# Substitutions in a minibinder against a bacterial HEPN protein

A phenylalanine on a loop, flanked by a helix and a strand, was the landmark of this site on the bacterial pEK499-p136 HEPN domain-containing protein. The site also took in a largely nonpolar helical surface and a long loop near the target's N terminus.

Target sequence: MYNFRHHNVHLPIMSFNSNFDRAFIDRSLQLVQEYTGPHDATLLLNCLLGLLIVPKESCLASIPKKPIEDLASWGISPSAITAFGRADREDEDPHNLRGLVWRLRNSVAHFRFRPEPEDGEVVAFHFHDKSGFKATVQLSELRIFVERLAKHVREL

Starting binder, 93 residues: MKAEEVVKKVIEYLEKGDKEGLKEFLKKVRKEKGNDEEFKKELREIKDYYIEKGDEEGYALLSFVLTQVKMPEHFSIEIFIIFLEKFGFFADN

Modelled complex:
Amino acid sequence: MYNFRHHNVHLPIMSFNSNFDRAFIDRSLQLVQEYTGPHDATLLLNCLLGLLIVPKESCLASIPKKPIEDLASWGISPSAITAFGRADREDEDPHNLRGLVWRLRNSVAHFRFRPEPEDGEVVAFHFHDKSGFKATVQLSELRIFVERLAKHVREL
Amino acid sequence: MKAEEVVKKVIEYLEKGDKEGLKEFLKKVRKEKGNDEEFKKELREIKDYYIEKGDEEGYALLSFVLTQVKMPEHFSIEIFIIFLEKFGFFADN
């Protein structure tokens, strides 16, 4: 079992960028829009992960409660959600965009996802969390979603 | 090599601006630790340390590194170096 040793730790505070959260959002959007090469799953997943964990919980509060049938404007087919999961909090509805974003955040923050490979490339990601939420998001859907999320968070 | 030592080396390469060195180092870590669940657990604990310190960049960096280690056969280290460069993780020169 790994025992974290606080009194011998000399890991630095990371400070490569002032205003890291805003810089990250702008650069994520730029990179998603400009990159057209192979193996873009690496780029898209890292952008998604950062966009969901770096901004504070106010990002989740600002996400509109769009009905699931309207998710296409954010890139994700309603059929991508294969299980909605239990509501762990009384005011969280798994059947709208905000609920989906919350579940995706829980999934990526705890590394509860796996890639779906096809011929050496990633074509989709399977996300899940402890609530029983499950989604299979195609890479093309993920690209649109990441771009839309970045634009949304940038306007805050 | 322990996760703490890996993290220290990653930070050293970033501070030196040494993209090629970091690429080679991450290839070594992926090869040696990609199937090591105890190492991945150690790395997650260091990520949590950065969360407790309120270090958003450290939290993000370790999350990205863990992704490269956790899913090695599906992710390109070359693209990951480009990602880190575009997000300003390498020191100037």
């Amino acid at each position: 079992m790994y025992n974290f040793r606080h009194h011998n730790v000399h890991l630095p505070i990371m400070s490569f960028n002032s205003n890291f959260d805003r810089a990250f959002i702008d650069r994520s959007l730029q990179l998603v829009q400009e990159y057209t090469g192979p193996h873009d799953a690496t780029l898209l997943l890292n952008c998604l992960l950062g966009l969901l964990i770096v901004p504070k919980e106010s990002c989740l509060a600002s996400i509109p409660k769009k009905p699931i049938e309207d998710l296409a404007s954010w890139g994700i087919s309603p059929s991508a959600i294969t299980a909605f999961g239990r509501a762990d909090r009384e005011d969280e509805d798994p059947h709208n965009l905000r609920g989906l974003v919350w579940r995706l955040r829980n999934s990526v923050a705890h590394f509860r996802f796996r890639p779906e490979p096809e011929d050496g490339e990633v074509v989709a990601f399977h996300f899940h969390d402890k609530s029983g939420f499950k989604a299979t998001v195609q890479l093309s859907e993920l690209r649109i979603f990441v771009e839309r999320l970045a634009k949304h968070v940038r306007e805050l | 090599m322990k996760a703490e030592e890996v993290v220290k080396k990653v930070i050293e390469y970033l501070e030196k601006g040494d993209k090629e060195g970091l690429k080679e180092f991450l290839k070594k870590v992926r090869k040696e630790k990609g199937n090591d669940e105890e190492f991945k657990k150690e790395l997650r604990e260091i990520k949590d340390y950065y969360i407790e310190k309120g270090d958003e960049e450290g939290y993000a960096l370790l999350s990205f590194v863990l992704t490269q280690v956790k899913m090695p056969e599906h992710f390109s280290i070359e693209i990951f170096i480009i990602f880190l460069e575009k997000f300003g993780f390498f020191a100037d020169n």

That landmark, target Phe111, lay against the binder's fourth helix. Below, target residues are labelled as such, and all others belong to the binder. Each step was compared with the template, meaning the best design up to that point, and substitutions were carried forward only where stated. Every structure, gain, loss and neutral result was estimated by computation rather than measured.

## Step 1: Methionine in place of Leu14, proline in place of Leu66

Met14 with Pro66 was predicted to be deleterious. Leu14 in helix 1 had rested on target Phe16, and Leu66 in helix 4 on target Phe111, but the variant could not be placed reliably. Proline may have disrupted its helix, although the two effects were not separated.

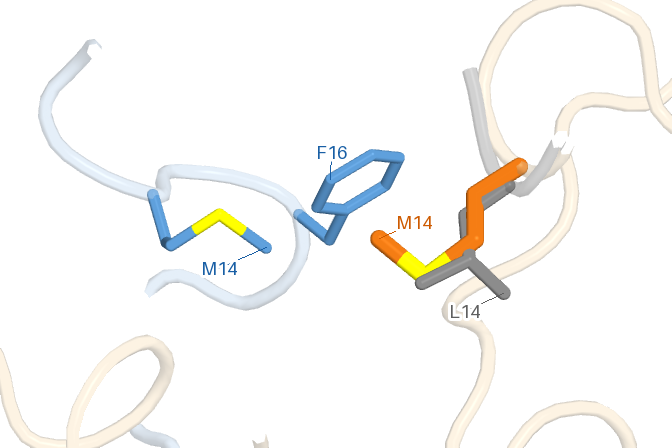
Methionine in place of Leu14 near target Met14 and Phe16, with the old side chain gray, the new one orange and the target's residues blue. Here and below, any dashes link polar atoms that lie close in one sampled model; a bond that most other predictions lack is treated as absent in the text.

## Step 2: Asparagine in place of Glu38, serine in place of Tyr59

With Asn38 and Ser59, the modelled interface deteriorated, and no dependable binding mode emerged. Glu38 in helix 3 had lacked a regular partner, whereas Tyr59 in helix 4 had covered target Ile53. Losing that aromatic cover seemed the likelier cause.

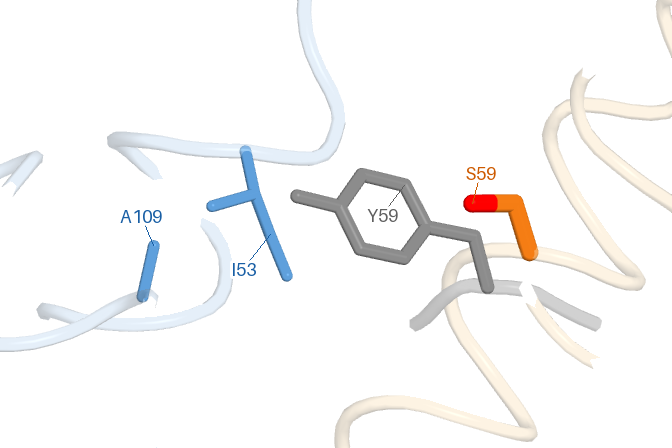
Serine in place of Tyr59, with target Ile53 and Ala109.

## Step 3: Glutamate in place of Phe87

The Glu87 variant was far inferior by the score. Phe87 in helix 5 had nestled among target Phe24, Arg27, Ser28 and Leu31, and without it the binder's position became uncertain. A carboxylate, costly to remove from water, was probably a poor substitute for a ring here.

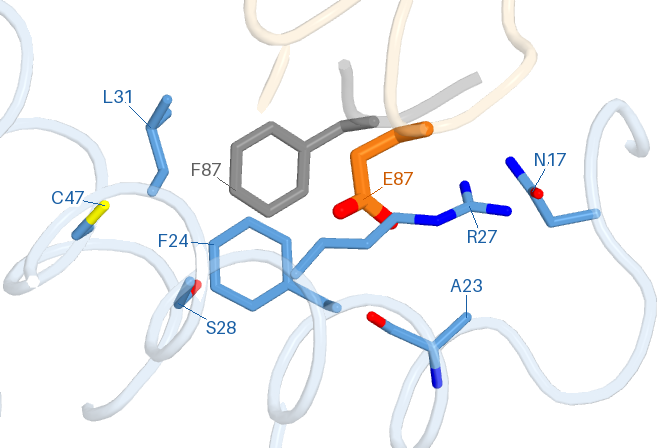
Glutamate in place of Phe87, overlaid on the template's pose near target Phe24, Arg27, Ser28 and Leu31.

## Step 4: Lysine in place of Ile79, tyrosine in place of Ile82

The modelled interface improved greatly with Lys79 and Tyr82, both in helix 5, and this variant became the template. Ile79 had touched target Tyr35, Thr42 and Leu43. Lysine kept the latter two, hydrogen-bonded to target Tyr35 and reached target Asp40, whose charge complemented its own. Tyr82 lay on target Leu31 and Leu43, where isoleucine had made no lasting contact. Either substitution could have supplied the gain, which came despite Glu57 losing hydrogen bonds to target Ser15 and Asn17.

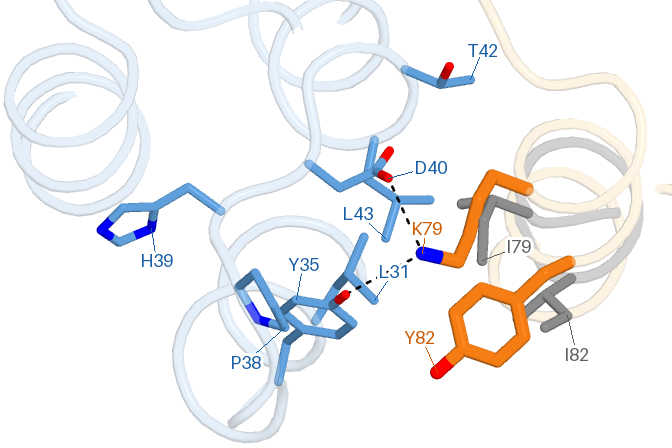
Lysine in place of Ile79 and tyrosine in place of Ile82, with target Leu31, Tyr35, Asp40, Thr42 and Leu43.

## Step 5: Serine in place of both Thr67 and Gly88

Ser67 and Ser88 together were predicted to be strongly deleterious. Thr67 in helix 4 had grazed target Leu45, Leu49 and Phe111, while serine hydrogen-bonded to target Asn46. Loop position 88 stayed peripheral, and Tyr50 lost contact with target Leu11. These shifts hardly explained so large a decline, though the loop may have needed glycine's flexibility.

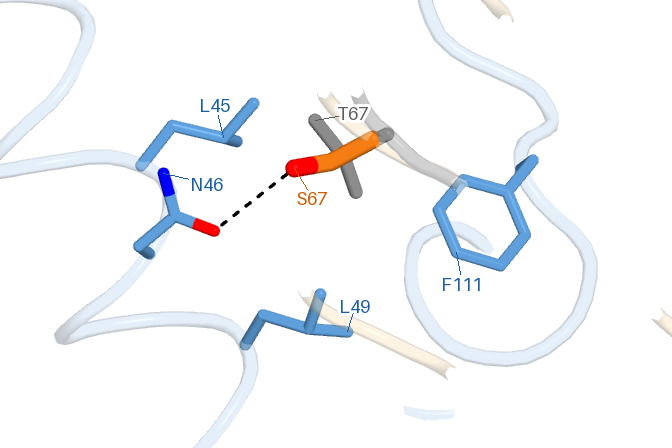
Serine in place of Thr67, with target Leu45, Asn46, Leu49 and Phe111.

## Step 6: Leucine in place of Tyr50, glutamate in place of Leu66

Leu50 with Glu66 gave a design far inferior by the score. Tyr50 in helix 3 had contacted target Leu11 and Met14 and hydrogen-bonded to the backbone of target Pro12. Leucine, shorter and lacking a hydroxyl, kept none of this. Glu66 still met target Phe111, so suspicion fell mainly on position 50.

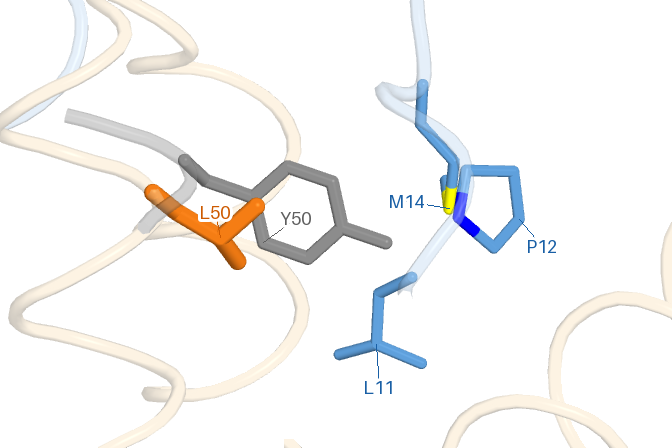
Leucine in place of Tyr50, with target Leu11, Pro12 and Met14.

## Step 7: Asparagine in place of Asp55, methionine in place of His74

When Asn55 and Met74 entered the binder's loops, the modelled interface deteriorated. Asp55 had hydrogen-bonded to the backbone of target Met14 and Ser15, but asparagine held only the first bond and lost the neighbouring packing. Met74 retained histidine's contacts with target Pro115 and Val122 while missing target Pro117. Either loss could have mattered.

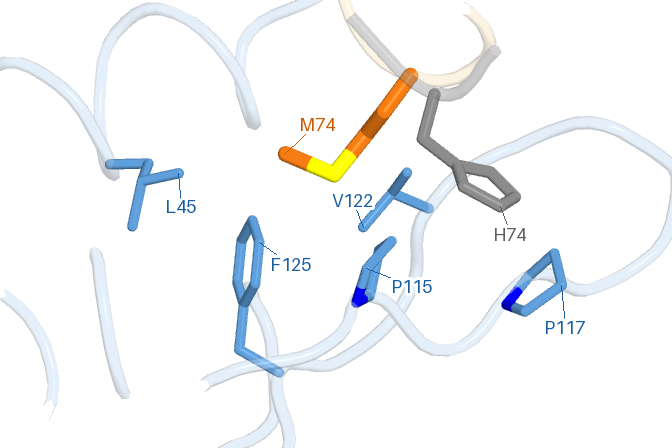
Methionine in place of His74, with target Pro115, Pro117 and Val122.

## Step 8: Arginine in place of Glu4

Arg4 was predicted to be neutral and was not kept. In helix 1, it traded glutamate's hydrogen bond to the backbone of target His10 for one to that of target His7, leaving target Val9 but staying against target Leu11. A long polar side chain of either charge apparently served.

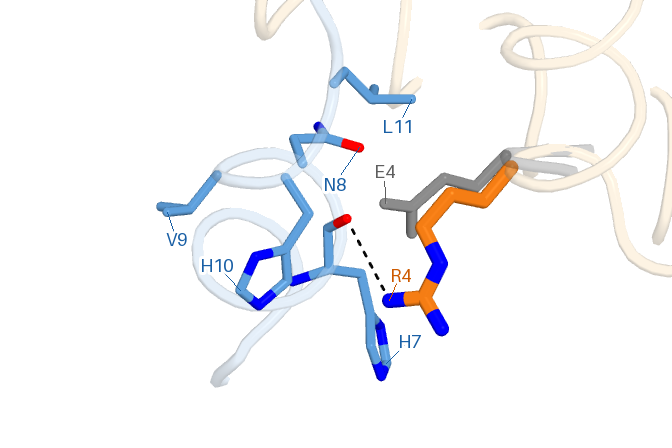
Arginine in place of Glu4, with target His7 through Leu11.

## Step 9: Isoleucine in place of Tyr50, tryptophan in place of Glu52

The modelled interface deteriorated sharply with Ile50 and Trp52 in helix 3. Isoleucine still touched target Leu11 but could not hydrogen-bond to target Pro12. Tryptophan gave up Glu52's salt bridge to target Arg5 and found no stable partner. Asp55 also lost its bond to target Met14, suggesting a broadly loosened hold on that loop.

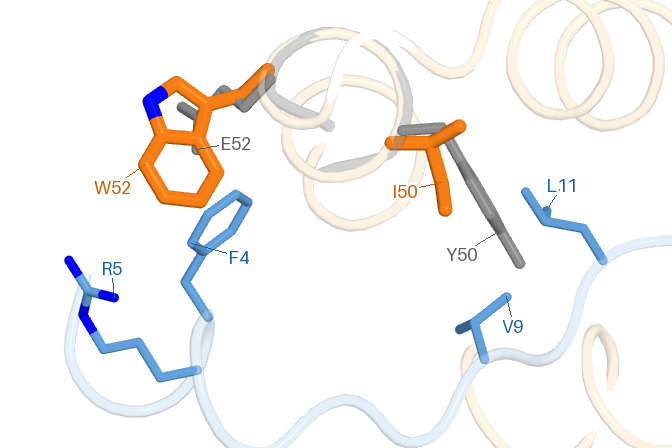
Isoleucine in place of Tyr50 and tryptophan in place of Glu52, with the template overlaid on the new pose near target Phe4, Arg5, Val9 and Leu11.

## Step 10: Isoleucine in place of Glu4, arginine in place of Ile11

Ile4 with Arg11 was inferior by the score. Glu4 had engaged target Val9, His10 and Leu11, and Ile11 had leaned on target Pro12 and Met14. Neither replacement made a persistent contact, and Val7, Ile46 and Tyr50 all parted from target Leu11. Removing a hydrogen bond and adding charge beside nonpolar residues were both plausible causes.

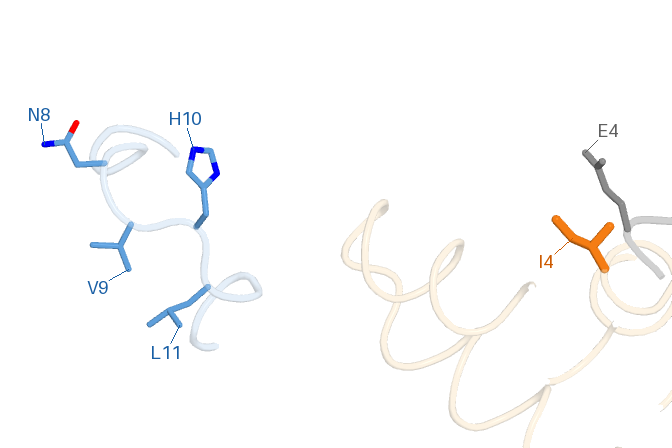
Isoleucine in place of Glu4, with target Asn8 through Leu11.

## Step 11: Leucine in place of Lys79, isoleucine in place of Phe83

Leu79 and Ile83 were jointly predicted to be highly deleterious, leaving no trustworthy model of the complex. Helix 5 lost both the amine that had bonded to target Tyr35 and the ring that had spanned target Phe24, Leu43, Asn46 and Cys47. Hydrophobicity alone was apparently insufficient.

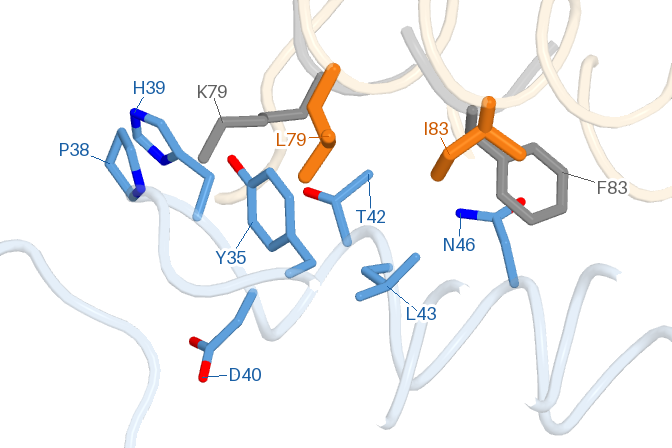
Leucine in place of Lys79 and isoleucine in place of Phe83, with target Tyr35, Asp40, Leu43 and Asn46.

## Step 12: Leucine in place of Phe75

The Leu75 variant was superior by the score and became the template. This loop residue kept phenylalanine's contacts with target Ala41, Thr42 and Leu45, giving up target Phe125. Elsewhere, Leu14 and Glu15 met target Phe16, and Glu57 bonded to the backbone of target Asn17. The smaller side chain may have let the binder settle differently.

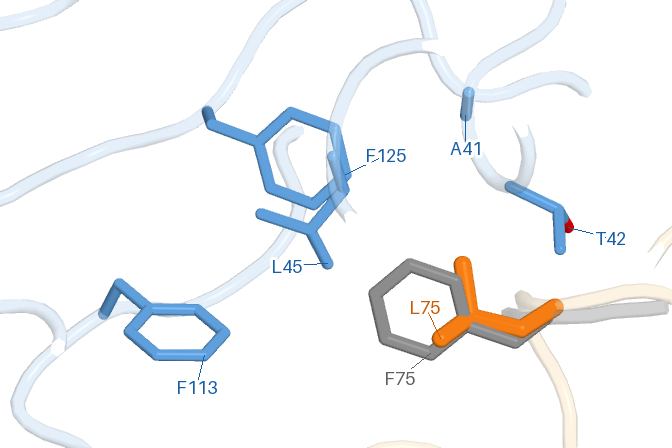
Leucine in place of Phe75, with target Ala41, Thr42, Leu45 and Phe125.

## Step 13: Threonine in place of Asp55

Thr55 was predicted to be deleterious. Aspartate had lain along target Ile13 and Met14, hydrogen-bonding to the latter's backbone, whereas threonine only brushed target Ile13. Together with the asparagine variant, this suggested that a carboxylate best suited this stretch of target backbone.

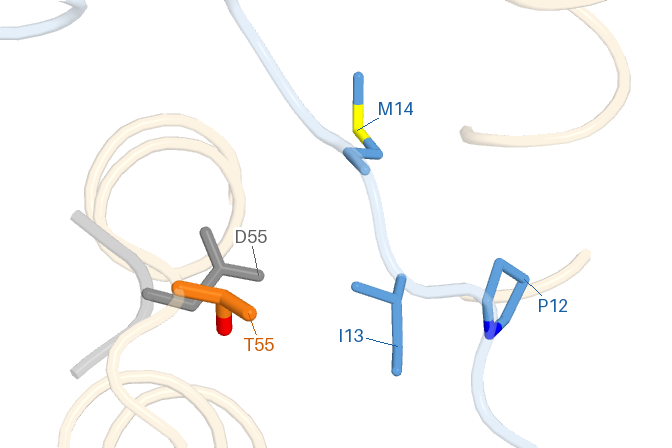
Threonine in place of Asp55, with target Pro12, Ile13 and Met14.

## Step 14: Glutamine in place of Arg44, tryptophan in place of Thr67

With Gln44 and Trp67 the modelled interface improved, and both were carried forward. Position 44 in helix 3 remained marginal. In the template Thr67 had contacted only target Phe113, but the broad indole also reached target Asn46, Leu49, Gly50, Ile53, Val108 and Phe111, while Gln68 gained a hydrogen bond to target Asn46. Filling this mostly nonpolar hollow was a likely explanation, though tryptophan was not tested alone.

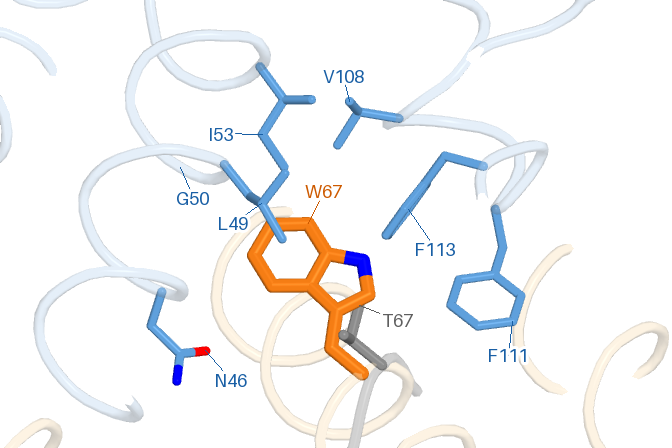
Tryptophan in place of Thr67, with target Asn46, Leu49, Gly50, Ile53, Val108, Phe111 and Phe113.

## Step 15: Tyrosine in place of Met71, phenylalanine in place of Leu75

Tyr71 with Phe75 was about level by the score, so the template stood. In the loop after helix 4, tyrosine preserved methionine's contacts with target Phe111, Phe113 and Pro115 and added a hydrogen bond to the backbone of target Phe113. Phe75 touched target Asn46 as well as target Thr42 and Leu45. Trp67, however, drew away from target Gly50, so gains and losses may have cancelled.

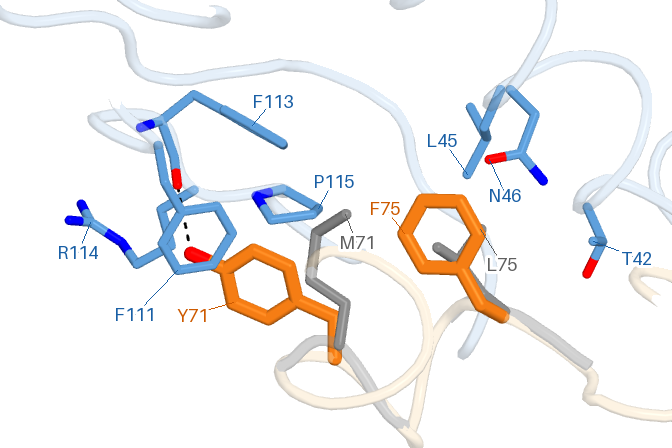
Tyrosine in place of Met71 and phenylalanine in place of Leu75, with target Thr42, Leu45, Phe111, Phe113 and Pro115.

## Step 16: Phenylalanine in place of Leu75, glutamate in place of Phe87

Combining Phe75 with Glu87 was predicted to be severely deleterious, and the binder found no convincing placement. Leu75 had rested on target Thr42 and Leu45, and Phe87 on the patch around target Phe24 and Leu31. Glutamate was the probable cause, given its effect alone in step 3.

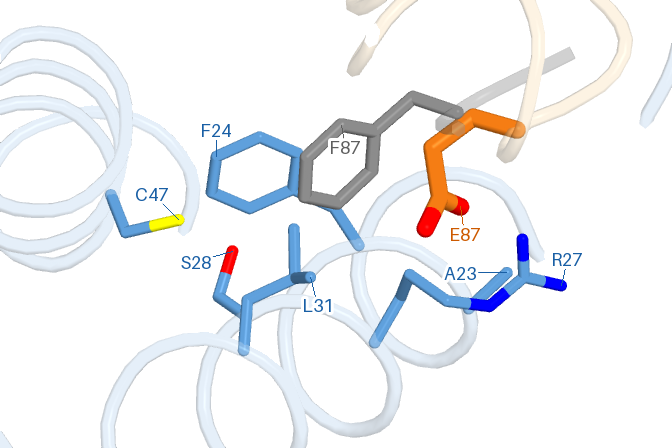
Glutamate in place of Phe87, superimposed on the template's pose near target Phe24, Arg27, Leu31 and Cys47.

## Step 17: Tyrosine in place of Met71

With Tyr71 alone, the modelled interface deteriorated greatly. Tyrosine again kept methionine's partners and bonded to the backbone of target Phe113, but Trp67 left target Gly50 and Gln68 lost its bond to target Asn46. The rigid ring may have disturbed its neighbours. The contacts did not clearly explain why Phe75 had offset this in step 15.

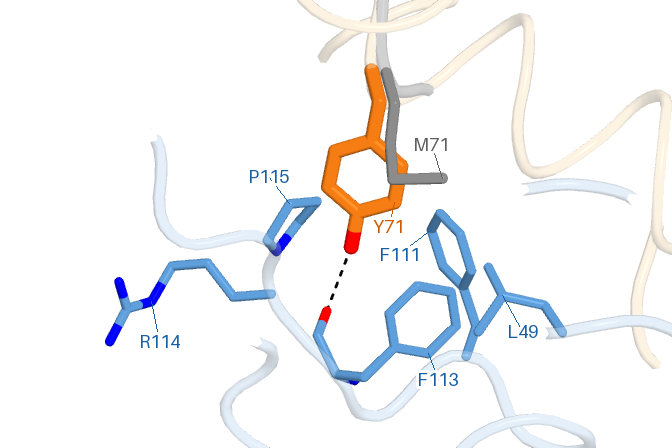
Tyrosine in place of Met71, with target Phe111, Phe113 and Pro115.

## Step 18: Tyrosine in place of Met71, glutamate in place of Phe87

Tyr71 with Glu87 was far inferior by the score. Glutamate formed a salt bridge with target Arg27 and hydrogen bonds with target Ser28, but lacked phenylalanine's contact with target Cys47. Tyr71 bonded to the backbone of target Phe113 yet slipped off target Phe111, and Trp67 lost target Asn46 and Gly50. Each substitution had fared badly alone, and the new polar bonds apparently could not repay the lost packing.

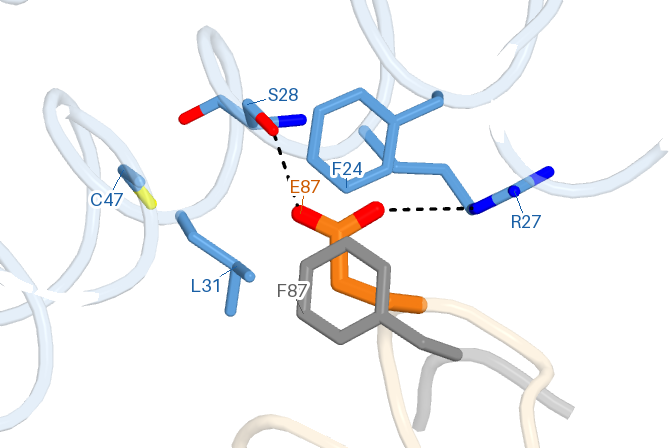
Glutamate in place of Phe87, with target Phe24, Arg27, Ser28, Leu31 and Cys47.

## The final design and the target's preferences

The best design came from step 14. It carried Gln44, Trp67, Leu75, Lys79 and Tyr82, had a confidently predicted interface, and was far superior to the start by the score.

Final sequence: MKAEEVVKKVIEYLEKGDKEGLKEFLKKVRKEKGNDEEFKKELQEIKDYYIEKGDEEGYALLSFVLWQVKMPEHLSIEKFIYFLEKFGFFADN

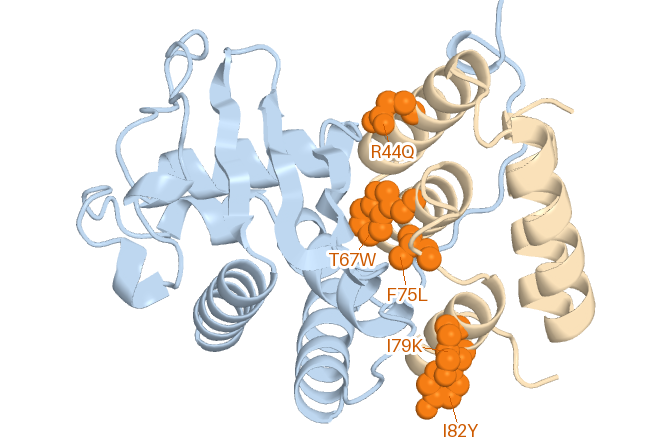
The whole final complex, with the target pale blue, the binder pale orange and side chains that differ from the start as orange spheres.

On the target's helical surface, the predictions favored aromatic side chains: Phe87 against target Phe24 and Leu31, and Trp67 between target Leu49 and Phe111, supported by Tyr59, Tyr82 and Phe83. Of these, only Phe87 was tested by a single substitution. At the polar rim near target Asp40, the favored designs carried Lys79.

Along the target's N-terminal loop, they favored side chains able to hydrogen-bond to backbone, namely Asp55 and probably Tyr50, with nonpolar cover from Ile11. In the loop after helix 4, flexible Met71 with compact Leu75 was a favored pairing, and the two positions appeared interdependent.

The predictions argued against glutamate at 87, threonine at 55 and tyrosine at 71 alongside Leu75. Paired substitutions also cast doubt on aliphatic residues at 50 and proline within helix 4. Above all, they discouraged trading well-fitted nonpolar packing for an extra hydrogen bond or salt bridge.